Substitutions in a nanobody against a START-like domain

The nanobody covers a mixed surface on a START-like domain-containing protein from Bacteroidota: aromatic side chains from strands and a loop, a helical face with both charged and hydrophobic residues, and an acidic loop.

Target sequence: MRRKIELEYIFSSSVKVLFSRLSTPAGLSEWFADDVFQKGNQFIFIWNGSEQPATLVELKSNAVVRFRWDDAEEEDEYFEFNIHVEPLTGDVALIITDFADEDEVNDTIELWNKQMDILHRNLGA

Starting nanobody: QLQLVESGGGLVQAGGSMRLSCAASRNIFFFSTGWHRQAPGKQRELVAKIFLESIYYADSVKGRFTISRDNTKNTVYLQMNSLKVEDTAVYYCAALNYFTHKKYWGQGTQVTVSS

Here is the predicted structure of the unmutated complex.
Amino acid sequence: MRRKIELEYIFSSSVKVLFSRLSTPAGLSEWFADDVFQKGNQFIFIWNGSEQPATLVELKSNAVVRFRWDDAEEEDEYFEFNIHVEPLTGDVALIITDFADEDEVNDTIELWNKQMDILHRNLGA
Amino acid sequence: QLQLVESGGGLVQAGGSMRLSCAASRNIFFFSTGWHRQAPGKQRELVAKIFLESIYYADSVKGRFTISRDNTKNTVYLQMNSLKVEDTAVYYCAALNYFTHKKYWGQGTQVTVSS
Repeated sequence: MRRKIELEYIFSSSVKVLFSRLSTPAGLSEWFADDVFQKGNQFIFIWNGSEQPATLVELKSNAVVRFRWDDAEEEDEYFEFNIHVEPLTGDVALIITDFADEDEVNDTIELWNKQMDILHRNLGA
Repeated sequence: QLQLVESGGGLVQAGGSMRLSCAASRNIFFFSTGWHRQAPGKQRELVAKIFLESIYYADSVKGRFTISRDNTKNTVYLQMNSLKVEDTAVYYCAALNYFTHKKYWGQGTQVTVSS
């Protein structure tokens, strides 16, 4: 049984810059995958030569990017980036939604933490 | 899709050693890979897994089993030493893509430890 995971990460970058890193092949290839290609709504993510196609199923400018893996067997198998701005501080928060079996949750969180470290360096370095 | 093929199983006397291999049909660099086993009438249990720098072993095999991975050959190994009769099971190679959450299983290889 898969559990919904929601993770929050804080960025000091602008919303527009963050959104471009989450929503474009060029942006995603800088932190998420080794390379990314797009044909229409299909994104092909490449990790160490292995292709993994997904479909962009929701896109709201500067707010939401949702992908569904093309080989998904369940309706709730997706991952999502959702951007919020904290009203009091102006901090940009990225909410990541993912799904994992209970015995895989900690490893999934660890992987997202590592990927987010790469994204932070990309945006702040 | 990804295919996993186990090899190396068979019959071994208690106290002996055996090495299992799992060949993957494509690159598994970002996969969590490991071994599960299932004895007759029992549920399948995780024996060992490796992901990036992290390695896990079940308590029942710590100090006796060693998991390793050769990324250039897309192959995962399980070195089993000091085998016991209770290690008798069908051993399955498993791989999990932590990005897509898709799991893949081999067909299994029988390991029989005789007293």

Every structure and outcome here is computed, with no laboratory measurement behind it. Numbering is sequential along each chain, not by an antibody scheme. Each candidate is compared with the parent sequence, the best nanobody so far, and only improvements are carried forward.

1. Carrying tyrosine 98 to tryptophan, phenylalanine 99 to serine and tyrosine 104 to leucine, the modelled complex appears less stable than the parent's. In the parent, CDR3's Tyr98 hydrogen-bonds to target Asp107, Phe99 nestles against target Phe32, Trp47, Leu111 and Gln115, and Tyr104 grazes target Asp71. The candidate cannot be placed reliably; serine may underfill the hydrophobic patch.

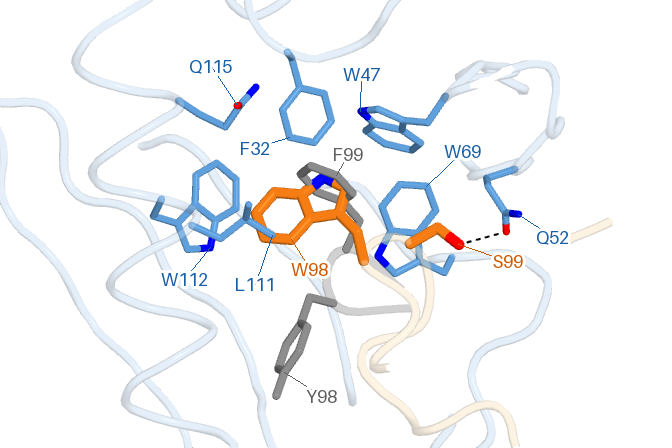
Phenylalanine 99 to serine and tyrosine 98 to tryptophan near target Trp47 and Leu111, with old side chains gray, new ones orange and target residues blue. Only one of the repeated predictions is pictured each time, with dashes for its possible hydrogen bonds; the text follows the consensus of the predictions, so the two can differ.

2. Changing arginine 26 to valine, asparagine 27 to histidine and histidine 101 to phenylalanine weakens predicted binding. The original CDR1 pair contacts target Ser50 and Asn48, while binder His101 hydrogen-bonds to target Asp98 and the backbone of target Phe99. Phenylalanine's ring cannot form such bonds, a possible cause, though no dependable structure emerges.

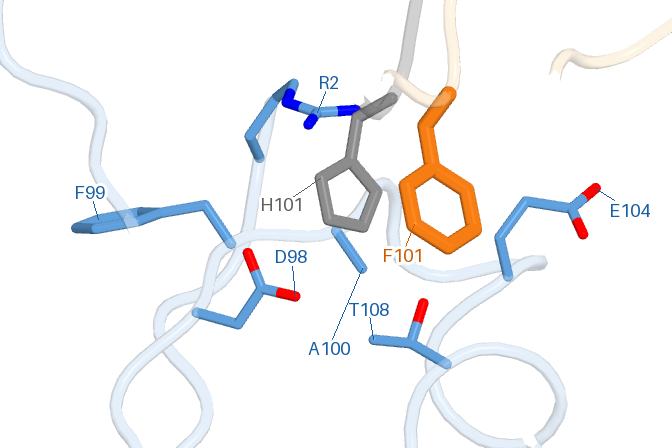
Histidine 101 to phenylalanine near target Arg2, Asp98 and Phe99.

3. When threonine 100 to glutamine is applied, binding is expected to weaken. This CDR3 threonine rests against target Gln52 and Trp69. The new arrangement is uncertain, but glutamine may be too long for that space.

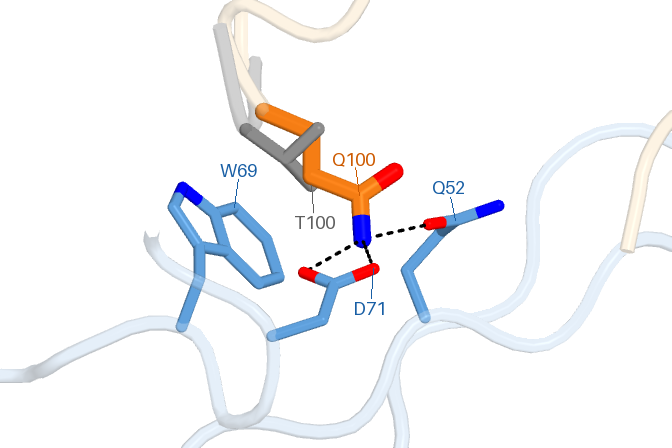
Threonine 100 to glutamine near target Gln52 and Trp69.

4. If lysine 49 is changed to glutamate, predicted binding is compromised. The CDR2 lysine forms a salt bridge with target Asp107. Reversing its charge probably turns attraction into repulsion, and the candidate finds no convincing fit.

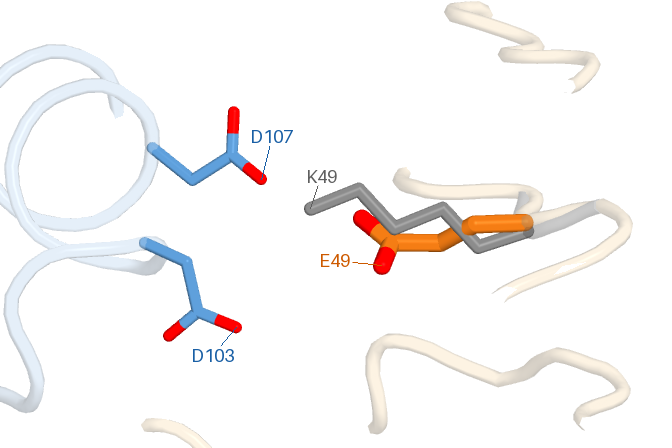
Lysine 49 to glutamate, overlaid on the parent's pose, near target Asp103 and Asp107.

5. The model suggests that asparagine 27 to serine with lysine 49 to aspartate leaves affinity lower than before. Binder Asn27 normally touches target Asn48. Placement is unresolved, but another acid facing target Asp107 is a likely problem.

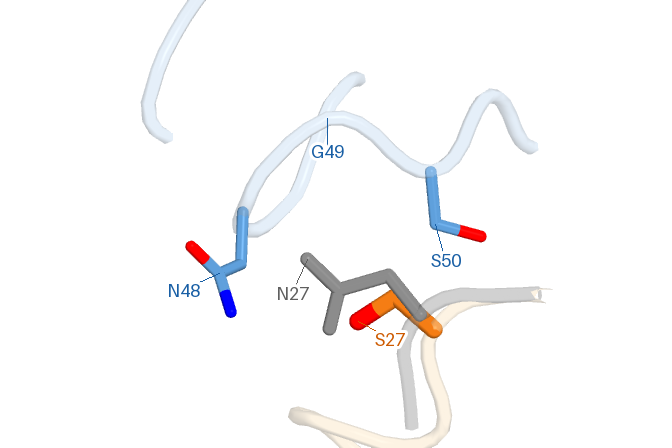
Asparagine 27 to serine, overlaid on the parent's pose, near target Asn48 and Ser50.

6. Carrying phenylalanine 31 to serine and leucine 96 to valine, the modelled complex appears far more stable. CDR1 position 31 makes no lasting target contact either way, and CDR3's Val96 meets target Glu104 as leucine does. Elsewhere, binder Phe29 gains contact with target Trp47, and Phe30 with target Leu111 and Gln115, while Thr100 leaves target Gln52. Smaller side chains may let the loops settle, though neither substitution is tested alone. Both enter the parent sequence.

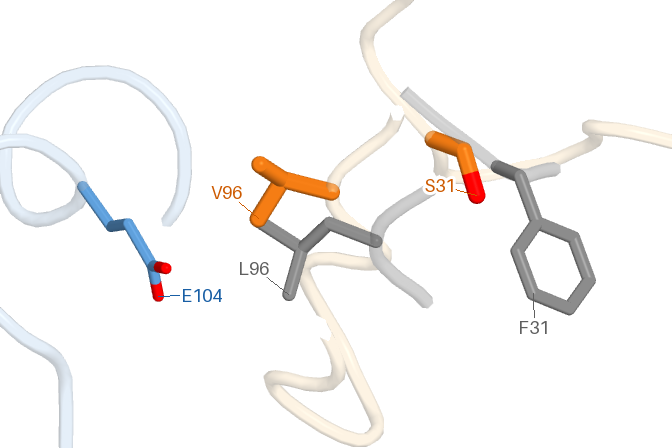
Leucine 96 to valine and phenylalanine 31 to serine, with target Glu104.

7. Changing lysine 49 to arginine, phenylalanine 51 to tryptophan and histidine 101 to tyrosine greatly weakens predicted binding. The parent's Lys49 and Phe51 meet the target helix at Asp107, while His101 bonds to target Asp98. Each replacement is bulkier, so crowding is plausible, although no trustworthy structure confirms it.

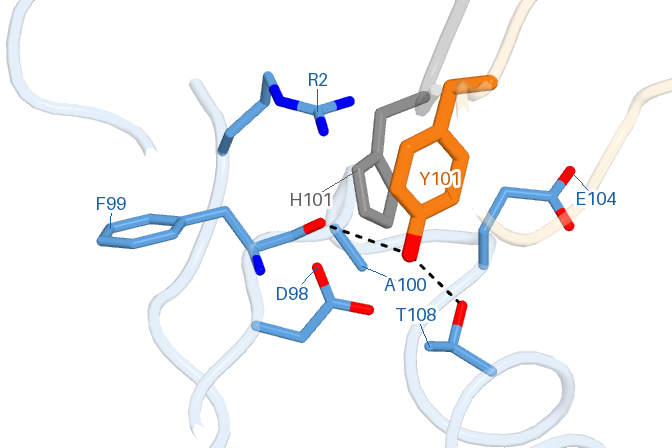
Histidine 101 to tyrosine near target Asp98, Phe99 and Thr108.

8. When phenylalanine 51 to tyrosine is applied, predicted binding persists about unchanged. This CDR2 ring gains a hydrogen bond to the backbone of target Asp107 and trades contact with target Leu111 for Glu110, apparently an even exchange.

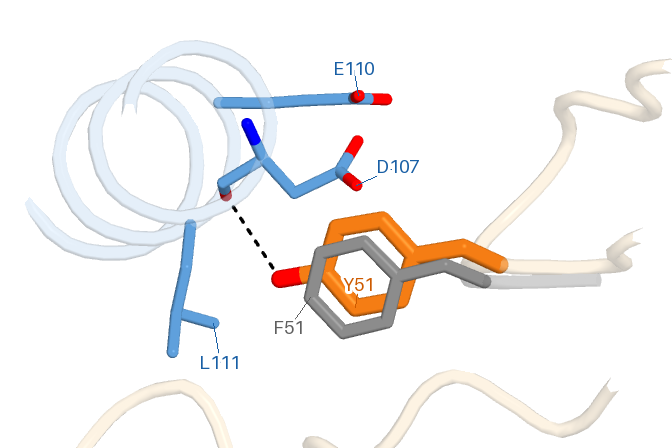
Phenylalanine 51 to tyrosine near target Asp107, Glu110 and Leu111.

9. If arginine 26 is changed to asparagine, predicted binding is essentially untouched. In this parent, the arginine only brushes target Gln52, and asparagine only brushes target Ser50, suggesting a peripheral position.

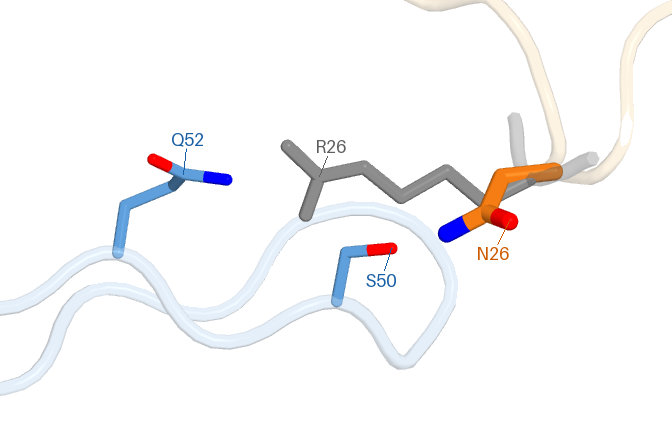
Arginine 26 to asparagine near target Ser50 and Gln52.

10. The model suggests that histidine 101 to threonine leaves affinity far lower. Histidine bonds to target Asp98 and the Phe99 backbone while lying against target Ala100 and Thr108. Threonine is probably too short to span these partners, and no reliable complex results. This lone substitution shows how much the predictions depend on binder His101.

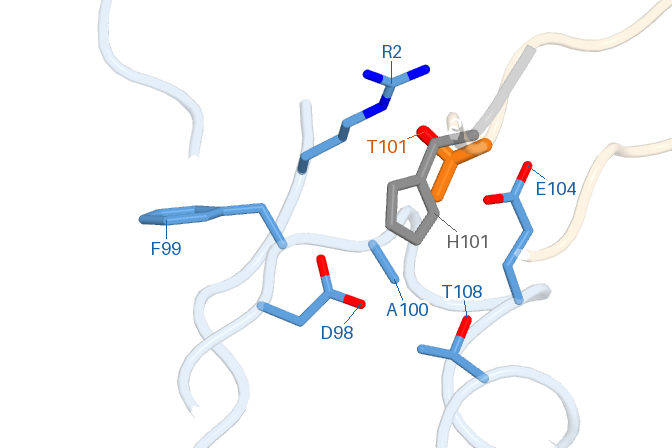
Histidine 101 to threonine, overlaid on the parent's pose, near target Asp98 and Phe99.

11. Carrying asparagine 97 to leucine, phenylalanine 99 to methionine and lysine 103 to arginine, the modelled complex appears far less stable. Methionine keeps much of the hydrophobic patch but loses target Trp112 and Gln115. Arginine retains salt bridges to target Asp101 and Glu104, adding Asp103. Position 97 has no persistent target contact either way. These modest CDR3 shifts do not clearly explain the drop.

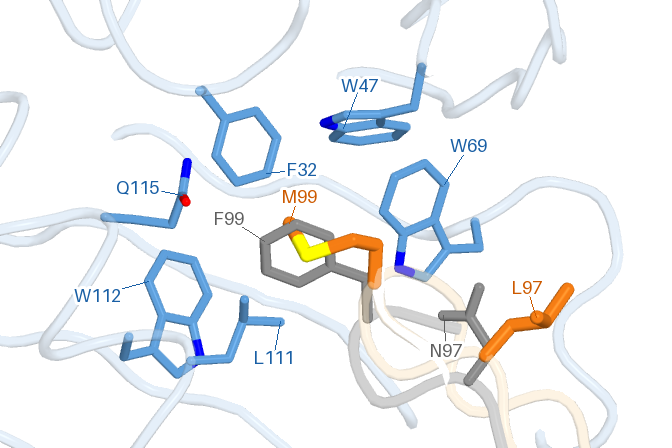
Phenylalanine 99 to methionine and asparagine 97 to leucine, with target Trp47, Trp112 and Gln115.

12. Valine 96 to arginine sharply weakens predicted binding. Arginine forms salt bridges with target Asp101 and Glu104 but approaches the target's positive Arg2, and binder Phe29, Phe30 and Leu52 lose contacts. Repulsion and bulk probably outweigh the new bridges.

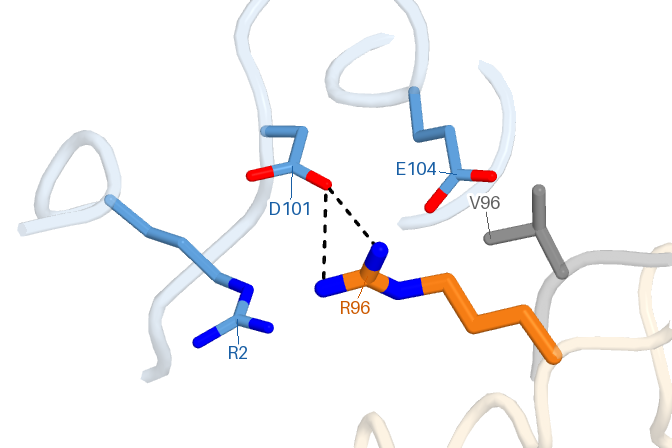
Valine 96 to arginine near target Arg2, Asp101 and Glu104.

13. When leucine 52 to tyrosine, tyrosine 98 to arginine and threonine 100 to phenylalanine are applied, binding is expected to weaken greatly. The original residues touch target Glu110, Asp107 and Trp69, respectively. With combined changes and no credible placement, the cause stays open.

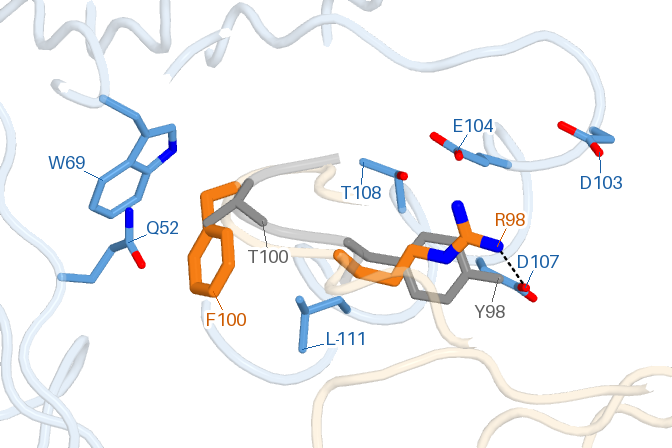
Tyrosine 98 to arginine and threonine 100 to phenylalanine near target Asp107 and Trp69.

14. If glutamate 53 is changed to aspartate, predicted binding stays about the same. Neither acid at this CDR2 position engages the target steadily, so the shortening probably matters little.

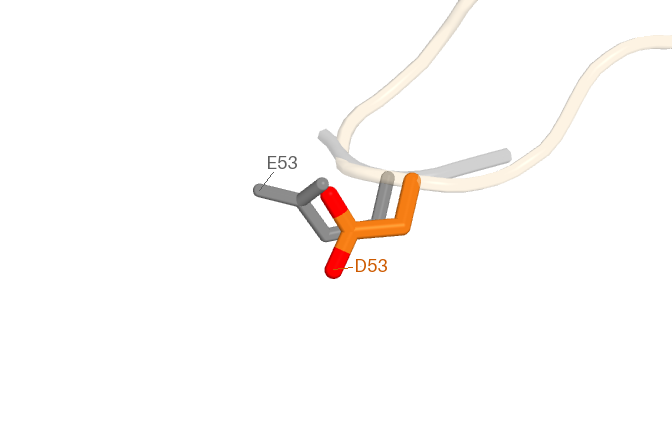
Glutamate 53 to aspartate, with no target residue close enough to draw.

15. The model suggests that asparagine 27 to aspartate, leucine 52 to phenylalanine and phenylalanine 99 to histidine leave affinity about where it was. Aspartate adds hydrogen bonds to target Asn48 and, through its backbone, Ser50. Position 52 shifts from target Glu110 to Leu111 and Lys114. Histidine stays in the hydrophobic patch and bonds to target Gln115. Packing lost by binder Phe29 and Phe30 may offset these gains.

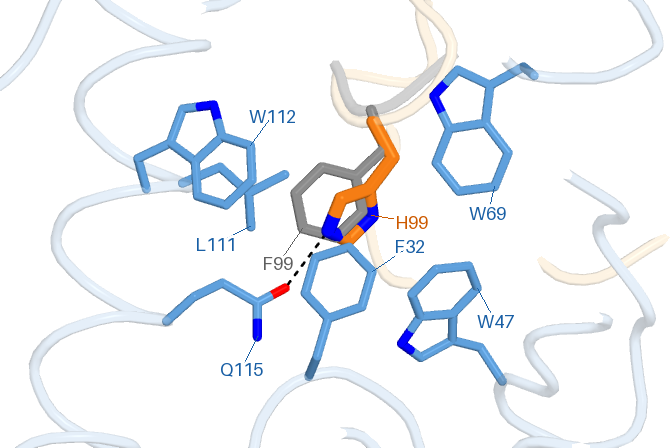
Phenylalanine 99 to histidine near target Phe32, Trp47 and Gln115.

16. Carrying tyrosine 56 to aspartate, valine 96 to isoleucine and lysine 103 to arginine, the modelled complex appears about as stable as the parent's. Position 56 has no steady target partner, isoleucine still meets target Glu104, and arginine again adds a bridge to target Asp103. Arg103 alone therefore seems unlikely to explain candidate 11.

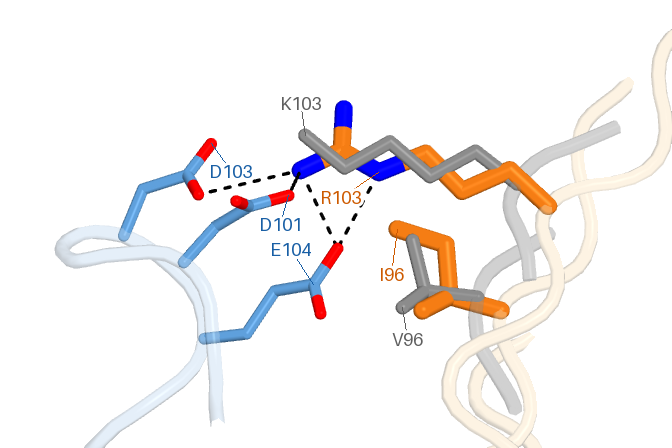
Lysine 103 to arginine and valine 96 to isoleucine near target Asp101, Asp103 and Glu104.

17. Tyrosine 98 to histidine improves predicted binding. Histidine keeps tyrosine's packing and its hydrogen bond to target Asp107, adding one to target Glu104. Binder His101 also bonds to that glutamate, while binder Lys103 loses its bridge there and CDR1 gives up some packing. A smaller polar side chain may suit this acidic surface better. His98 joins the parent sequence.

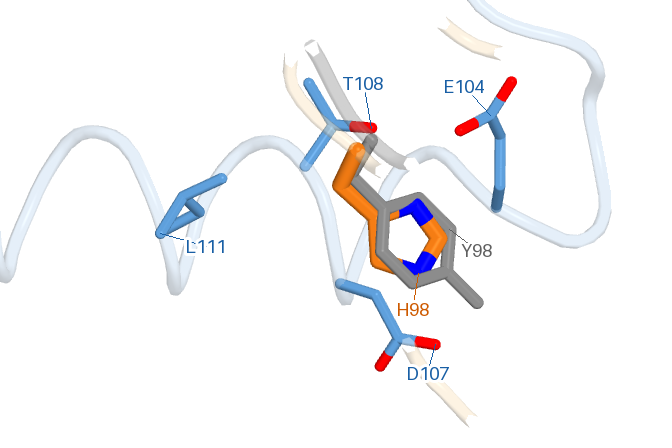
Tyrosine 98 to histidine near target Glu104, Asp107 and Thr108.

18. When lysine 49 to alanine, serine 54 to tyrosine and histidine 101 to arginine are applied, binding is expected to weaken severely. Binder Ser54 only skims target Glu110, so losing the lysine's bridge to target Asp107 and the histidine's fit beside target Asp98 seems the likelier cause. The candidate's position remains uncertain.

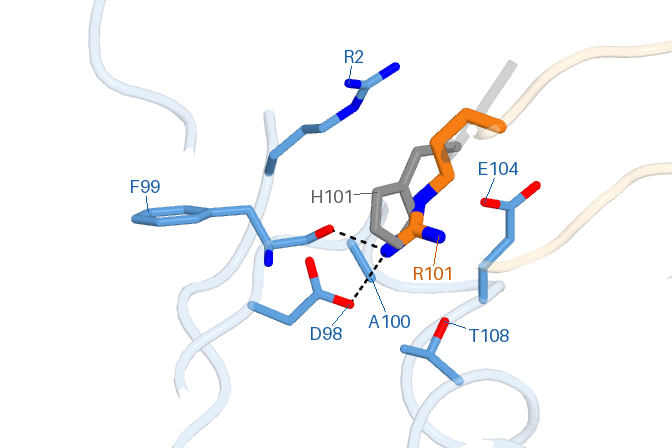
Histidine 101 to arginine near target Arg2, Asp98 and Glu104.

19. If glutamate 53 to aspartate, histidine 98 to asparagine and phenylalanine 99 to methionine are made together, predicted binding improves. Position 53 still just grazes target Glu110. Asparagine gives up histidine's hydrogen bonds and rests against target Asp107 and Leu111, while methionine keeps phenylalanine's partners and adds packing against target Trp69. Binder Ser32 now bonds to target Asp107, and Lys49 to the backbone of target Asp103. No single substitution can take the credit, but Met99, also present in candidate 11, is evidently acceptable here. All three are kept.

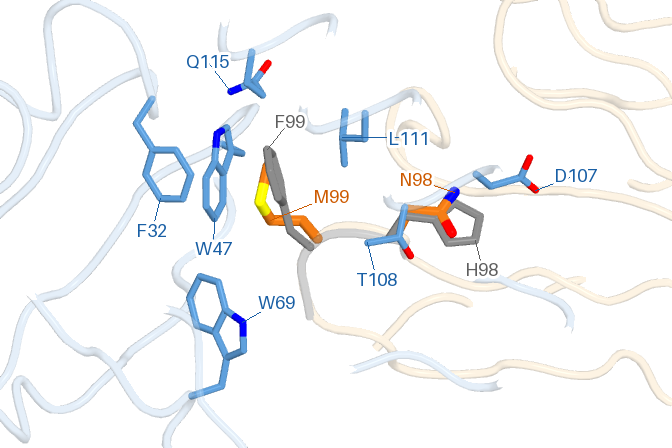
Phenylalanine 99 to methionine and histidine 98 to asparagine near target Trp69, Asp107 and Leu111.

Candidate 19 is the best overall, predicted to bind far better than the start, with a confidently modelled interface. It carries Ser31, Asp53, Val96, Asn98 and Met99.

Final nanobody: QLQLVESGGGLVQAGGSMRLSCAASRNIFFSSTGWHRQAPGKQRELVAKIFLDSIYYADSVKGRFTISRDNTKNTVYLQMNSLKVEDTAVYYCAAVNNMTHKKYWGQGTQVTVSS

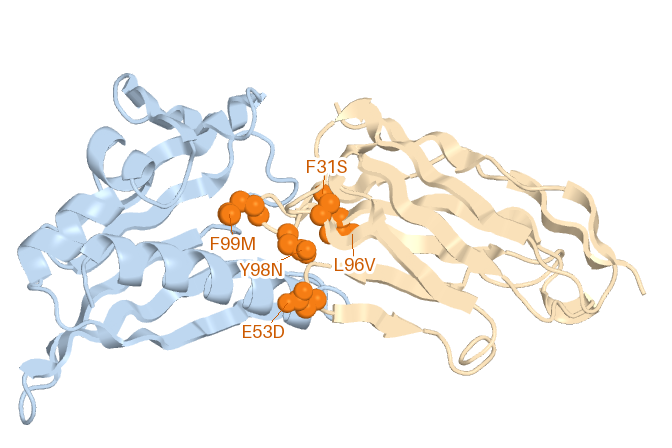
The final complex, with target pale blue, binder pale orange and side chains that differ from the start as orange spheres.

The predictions favor two polar anchors on the binder: Lys49 opposite target Asp107, and His101 beside target Asp98. Every candidate replacing either fares worse. They also favor a substantial side chain at 99, such as methionine or phenylalanine, against target Phe32, Trp47 and Leu111, supported by binder Phe30. Around it, the preferred residues are compact: histidine or asparagine at 98, threonine at 100, and valine at 96 paired with serine at 31. Binder positions 26 and 53 appear more forgiving. The predictions argue against an acid at 49, glutamine at 100 and arginine at 96, where extra salt bridges come with a nearby like charge and lost packing.